# A nanobody against a DUF1844 protein

Our target is a DUF1844 domain-containing protein, possibly a single domain of it, from unclassified Candidatus Omnitrophota. Our starting binder is a 126-residue nanobody. Every structure and every effect on binding here comes from a computational model, with nothing measured.

Target: MEASFSLFITGLMMEALLSLGELEHPVTHKKESNFQHAKLLIDTLEMLHKKTRNNLSKDEEEALNSVLYDLRMRFVSKVSEGDNK

Starting nanobody: QVQLVESGGGLVQAGGSLRLSCAVSGRTSSTIPVGWFRQAPGKEREFVATIFWSVPIRLYADSVKGRFTISRDTAKNMVFLQMNSLKIEDTALYYCAVIVRYVYNYFDDPAYYDYWGQGTQVTVSS

The predicted pose of the binder on its target:
Amino acid sequence: MEASFSLFITGLMMEALLSLGELEHPVTHKKESNFQHAKLLIDTLEMLHKKTRNNLSKDEEEALNSVLYDLRMRFVSKVSEGDNK
Amino acid sequence: QVQLVESGGGLVQAGGSLRLSCAVSGRTSSTIPVGWFRQAPGKEREFVATIFWSVPIRLYADSVKGRFTISRDTAKNMVFLQMNSLKIEDTALYYCAVIVRYVYNYFDDPAYYDYWGQGTQVTVSS
């Protein structure tokens, strides 16, 4: 598997999903949350979006925008679940 | 508790085309990568392509780039593999599979996929 921008943001996305409790941990097989870490990963993707402005292919730009939208929606949903307790 | 069912395999002449389908049921998250793998007789299972449900990110093995296209229909929980310009070397049992746990960029490694279909045979003749 070769390095690419899409593969790189996929790695950050997967780590954010893990921190949001959306994926099982590979060792414990449990879903656990760390919302502070999840926010840092989302903020990192936002920073990359700014740093790569006008330097992404159409497919890369669409992928990054879609990842950010998806993670933001999940972050809000997960924080709201915690607040309802 | 994810179930996968492949279809669309068959016999095709070299240079021809086939479209494989993977019906995914029992999913609880739209973030799960879905991959296609293949296994020829006497060989190890090898990566073909992976797609993510919620984002338009697609990964391909070098051997199929430009010939195969992975796509999905999220409303129908379907993943497709359009195979064009088929070669005799593409003859294999094709499987779809999903990851439900965190993996760090091992989307091309079958050991990291948690649920598998039973496979659909593709045979390319000269």

We number sequentially along each chain, without an antibody scheme. The nanobody sits against a largely helical surface. Its CDR1 reaches target M14, L17 and R74, while CDR2 covers T10, M13 and the stretch from E62 to V67. CDR3 extends from target M1 and L7 across M14 to the loop holding E24 and P26.

Each mutant is built on the baseline, our leading design at that moment, and compared with it.

## The loops around target M14 and D70

We begin with S54G in CDR2, where the serine only grazes target D70. The replacement is predicted to be harmless. Glycine makes no lasting contact, so the serine probably contributes little, and we keep the starting design.

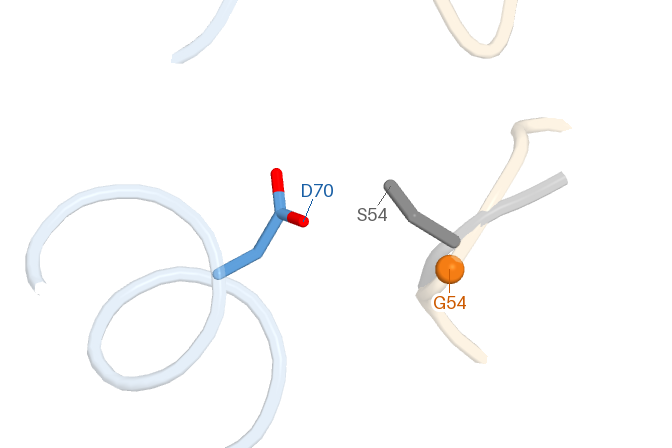
S54G near target D70, with the old side chain gray, the new one orange and target residues blue, as in all close-ups. Each close-up shows one of several predicted models, with close polar atoms joined by dashes; the text counts only contacts that most of the models share.

Y102M takes us to CDR3. This tyrosine lies against target M14, E15, L18 and P26, and its backbone hydrogen-bonds to that of E24. Predicted binding is weaker. The model cannot place the mutant with confidence, perhaps because a flexible chain substitutes poorly for a broad ring.

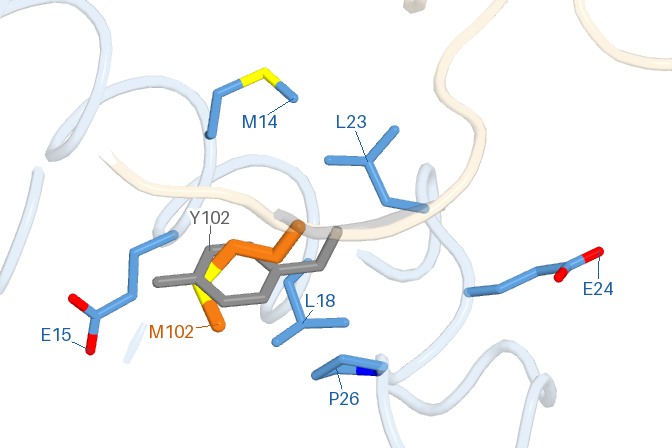
Y102M with target M14, E15, L18, L23, E24 and P26.

In CDR1, T31A shortens a residue that touches target L17 and R74. Predicted binding hardly moves, and the baseline stands. Alanine keeps L17 and loses R74, while binder S54 gains a hydrogen bond to target D70. The threonine's R74 contact seems dispensable or easily offset.

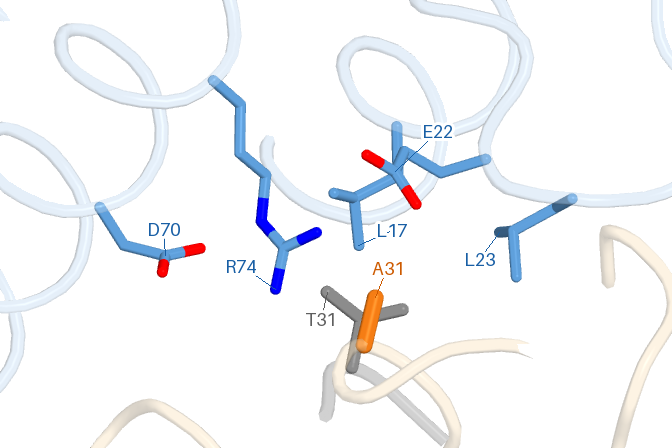
T31A with target L17, E22, L23, D70 and R74.

Y102V puts a small, branched side chain where the tyrosine meets target M14, E15, L18 and P26. This is predicted to be harmful. Again no reliable binding arrangement emerges, which suggests that being hydrophobic is not enough here.

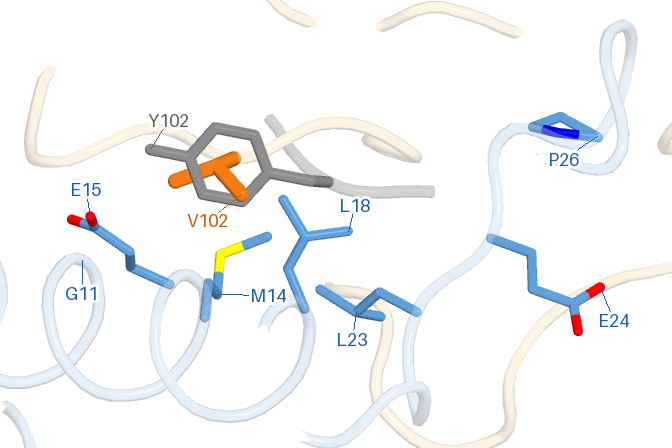
Y102V with target G11, M14, E15, L18, L23, E24 and P26.

The next mutant combines P33A, N105G and F107Y. Binder P33 touches target M14, N105 touches L7, and F107 touches L7, T10 and M14. Predicted binding is stronger, and all three enter the baseline.

The new residues actually touch less: A33 has no persistent partner, G105 skims M1 and L7, and Y107 retains L7. Binder S30, T31 and R101 also lose contacts. But binder I32 now meets target M14 and L23, and Y102 hydrogen-bonds to E15. The benefit may lie in this rearrangement, though this mutant alone cannot credit any single replacement.

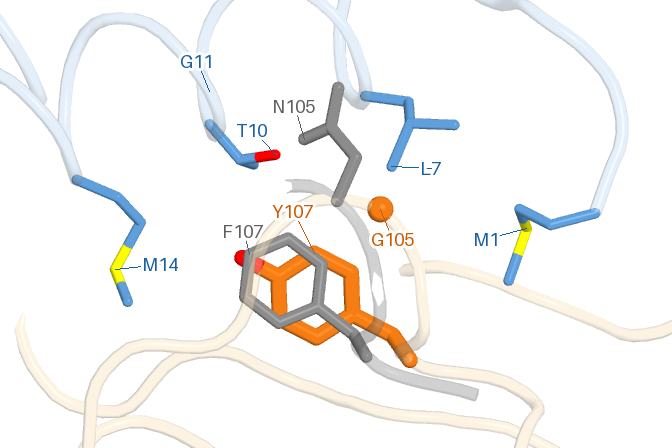
F107Y and N105G with target M1, L7, T10, G11 and M14.

I32V trims the isoleucine now resting against target M14 and L23. The prediction is essentially unchanged, so isoleucine stays. Valine holds both contacts, and binder Y104 picks up target T10. Either branched hydrophobic residue appears sufficient.

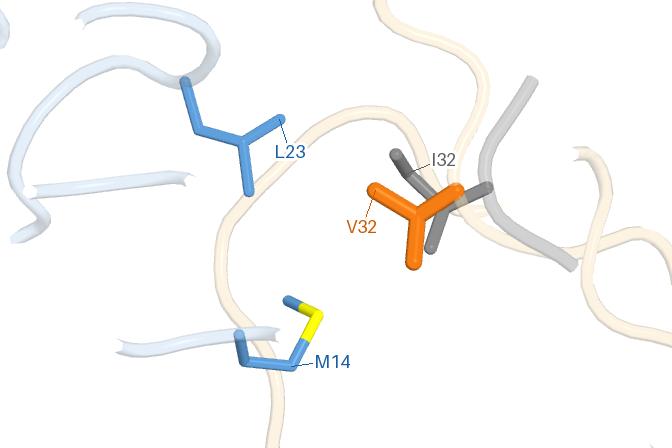
I32V with target M14 and L23.

With Y102Q, we replace a ring that contacts target M14, E15, L18 and P26 and hydrogen-bonds to E15. Predicted binding is far weaker. Glutamine finds no stable partner, binder I32 loses target L23, and CDR2 contacts shift. Glutamine can form hydrogen bonds, but like methionine and valine it lacks the aromatic surface that this site seems to need.

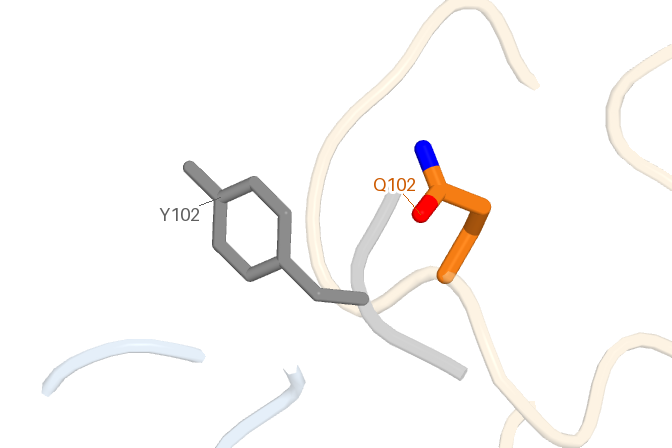
Y102Q, with the baseline binder overlaid on the mutant's pose and no target residue near enough to draw.

A33P restores the original proline, replacing an alanine with no regular target contact. The reversal is predicted to be harmful. Proline regains target M14, and binder T31 and R101 recover earlier contacts, but I32 loses M14 and L23, and Y102 loses its hydrogen bond to E15. This isolates position 33: alanine probably permits a better fit for other residues than rigid proline does.

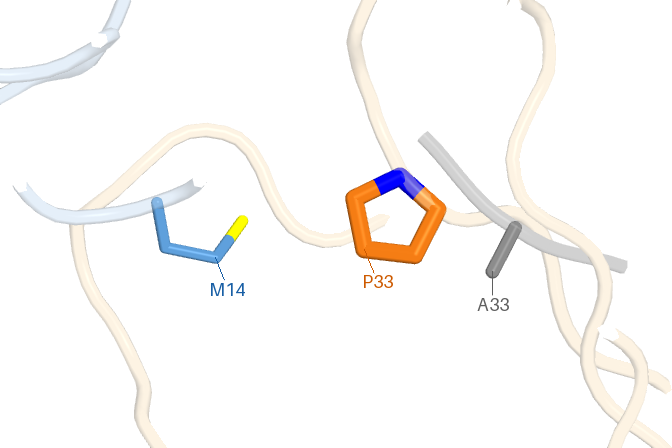
A33P with target M14.

## CDR2 beside target S66

P56L changes a proline lying against target E62 and S66. It is predicted to be helpful and joins the baseline. Leucine keeps both contacts and adds a backbone hydrogen bond to S66, while binder I57 gains target V67. Unlike proline, leucine has a backbone NH to donate, which may explain the gain.

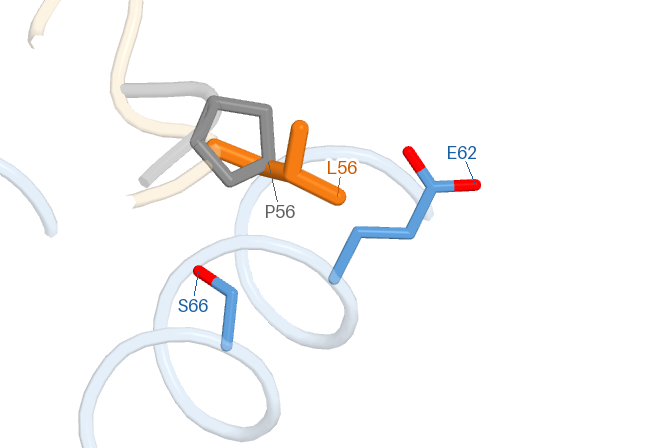
P56L with target E62 and S66.

## CDR3 and the target's first helix

Y107F removes the hydroxyl from a ring that currently touches target L7 and T10. Predicted binding stays level, and we retain tyrosine. Phenylalanine makes the same contacts, so the hydroxyl looks unnecessary.

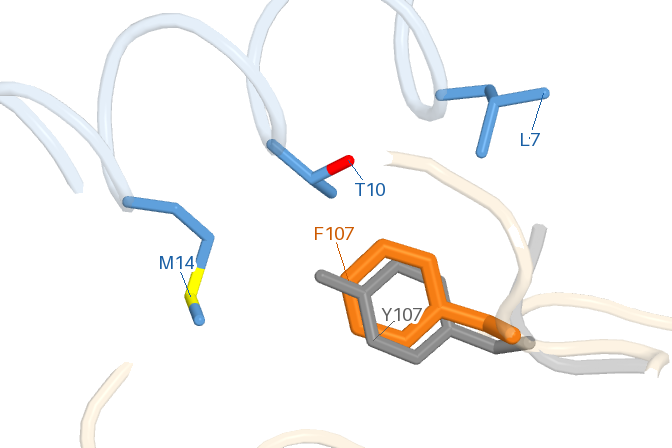
Y107F with target L7, T10 and M14.

Now consider V100T. The valine's backbone originally bonded to target E24, but in this baseline it has no consistent contact. Predicted binding is stronger, so threonine is carried forward. It makes no lasting contact either, although binder I57 gains target M13. An indirect effect on loop shape is possible, but the contacts do not really explain the result.

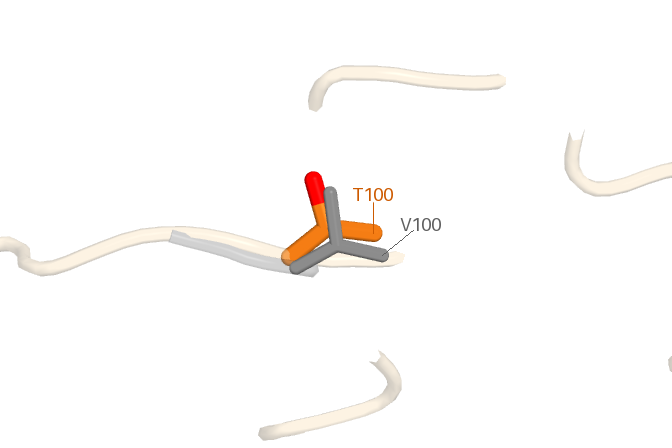
V100T, with no target residue near enough to draw.

Y107S swaps the ring against target L7 and T10 for a small polar side chain. This is predicted to be very harmful. Serine holds neither contact. Since phenylalanine is tolerated, the ring's bulk is probably what counts.

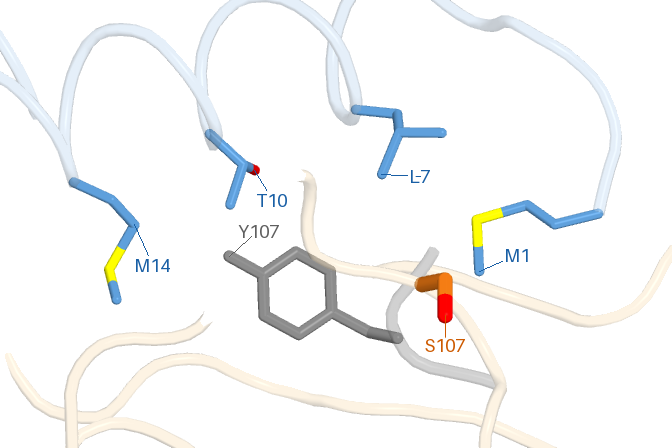
Y107S with target M1, L7, T10 and M14.

R101K exchanges one positive residue for another where arginine just brushes target M14. The model finds it harmless, with no predicted gain to carry forward. Lysine brushes M14 too, consistent with a peripheral position.

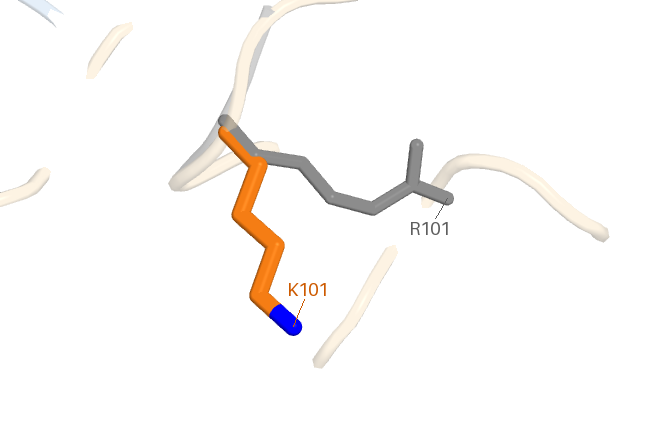
R101K, with no target residue near enough to draw.

Y104R introduces a charge in place of a tyrosine that has no sustained target contact. Predicted binding is about the same, and the baseline stands. Arginine also stays clear of the target, which probably explains why so large a chemical change is tolerated.

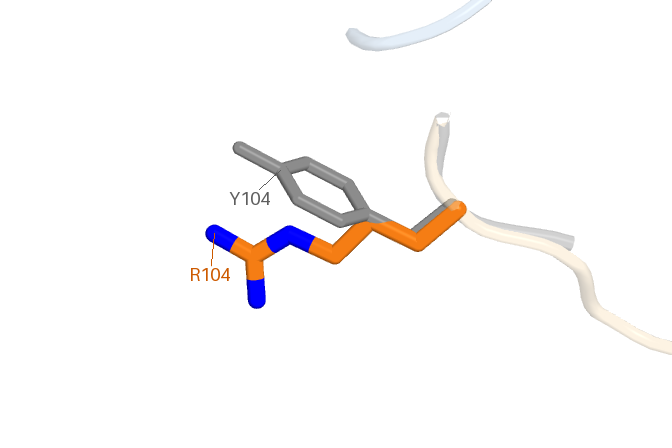
Y104R, with no target residue near enough to draw.

## Across the CDR2 and CDR3 surfaces

F52N, S54R and Y107W arrive together. Binder F52 covers target T10 and M13, S54 lightly touches D70 and R74, and Y107 meets L7 and T10. The combination has weaker predicted binding.

N52 only grazes M13, which binder I57 also loses. R54 forms a salt bridge with D70 but presses against the like-charged R74, and W107 trades L7 for M14. Lost hydrophobic contact and charge repulsion are both plausible causes, and we cannot separate them.

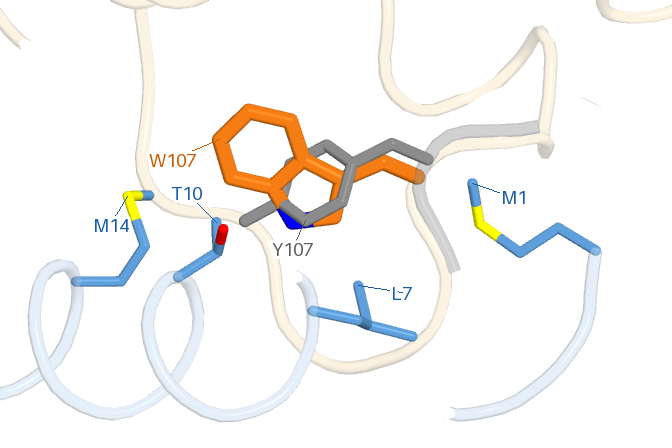
Y107W with target M1, L7, T10 and M14.

Another mutant combines I57T, Y102I and D108M. Binder I57 contacts target T10, M13 and V67. Y102 lies against M14, L18, L23 and P26 and hydrogen-bonds to E15, while D108 touches M1 and hydrogen-bonds to its backbone. Predicted binding falls sharply, and the model finds no trustworthy placement. Losing Y102 fits the earlier pattern, but the other two replacements may share the blame.

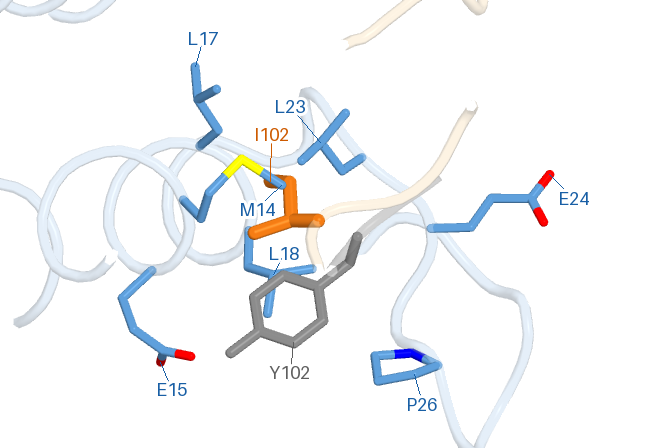
Y102I with target M14, E15, L17, L18, L23, E24 and P26, the mutant overlaid on the baseline's pose.

V55N puts a polar amide where valine nestles among target M13, S66, V67 and D70. Predicted binding is much weaker. Asparagine keeps S66 and V67 but loses M13 and D70, and a new hydrogen bond from binder S54 to target D70 does not compensate. The spot between M13 and V67 likely prefers a nonpolar side chain.

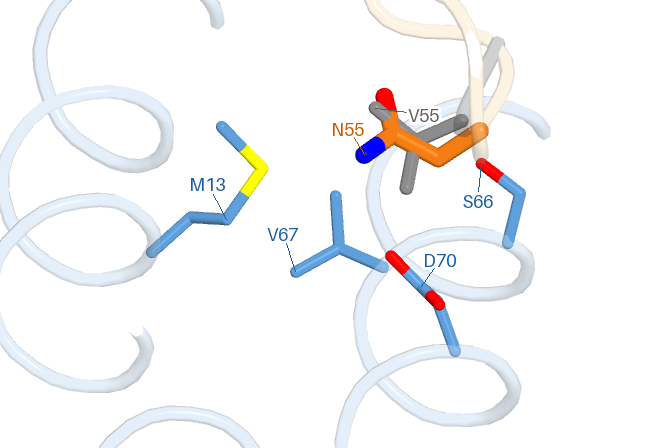
V55N with target M13, S66, V67 and D70.

## The whole interface

The best design carries P33A, P56L, V100T, N105G and F107Y. Its predicted binding is far stronger than at the start, and the model is confident of its interface.

Final nanobody: QVQLVESGGGLVQAGGSLRLSCAVSGRTSSTIAVGWFRQAPGKEREFVATIFWSVLIRLYADSVKGRFTISRDTAKNMVFLQMNSLKIEDTALYYCAVITRYVYGYYDDPAYYDYWGQGTQVTVSS

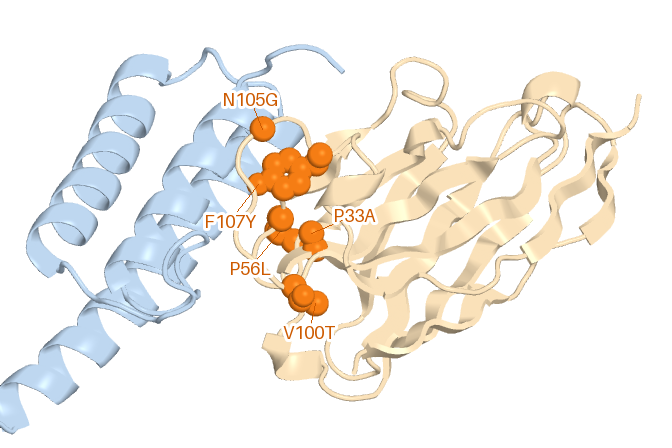
The final complex, with the target pale blue, the binder pale orange and side chains that differ from the start as orange spheres.

So what does this target want? The predictions favor a mostly hydrophobic surface with a few well-placed hydrogen bonds. Three binder positions stand out: tyrosine at 102, covering target M14, L18, L23 and P26 and bonding to E15; tyrosine or phenylalanine at 107, against L7 and T10; and nonpolar valine at 55, against M13 and V67.

Around them, the model accepts isoleucine or valine at binder position 32, and prefers alanine at 33, leucine at 56 and threonine at 100. Binder F52 and I57 cover target T10 and M13, and D108 bonds to M1, though none of these three is tested alone. Positions 31, 54, 101 and 104 tolerate the single replacements tried.

The predictions argue against proline at 33 or 56, a polar amide at 55, and giving up the aromatic ring at 102 or 107.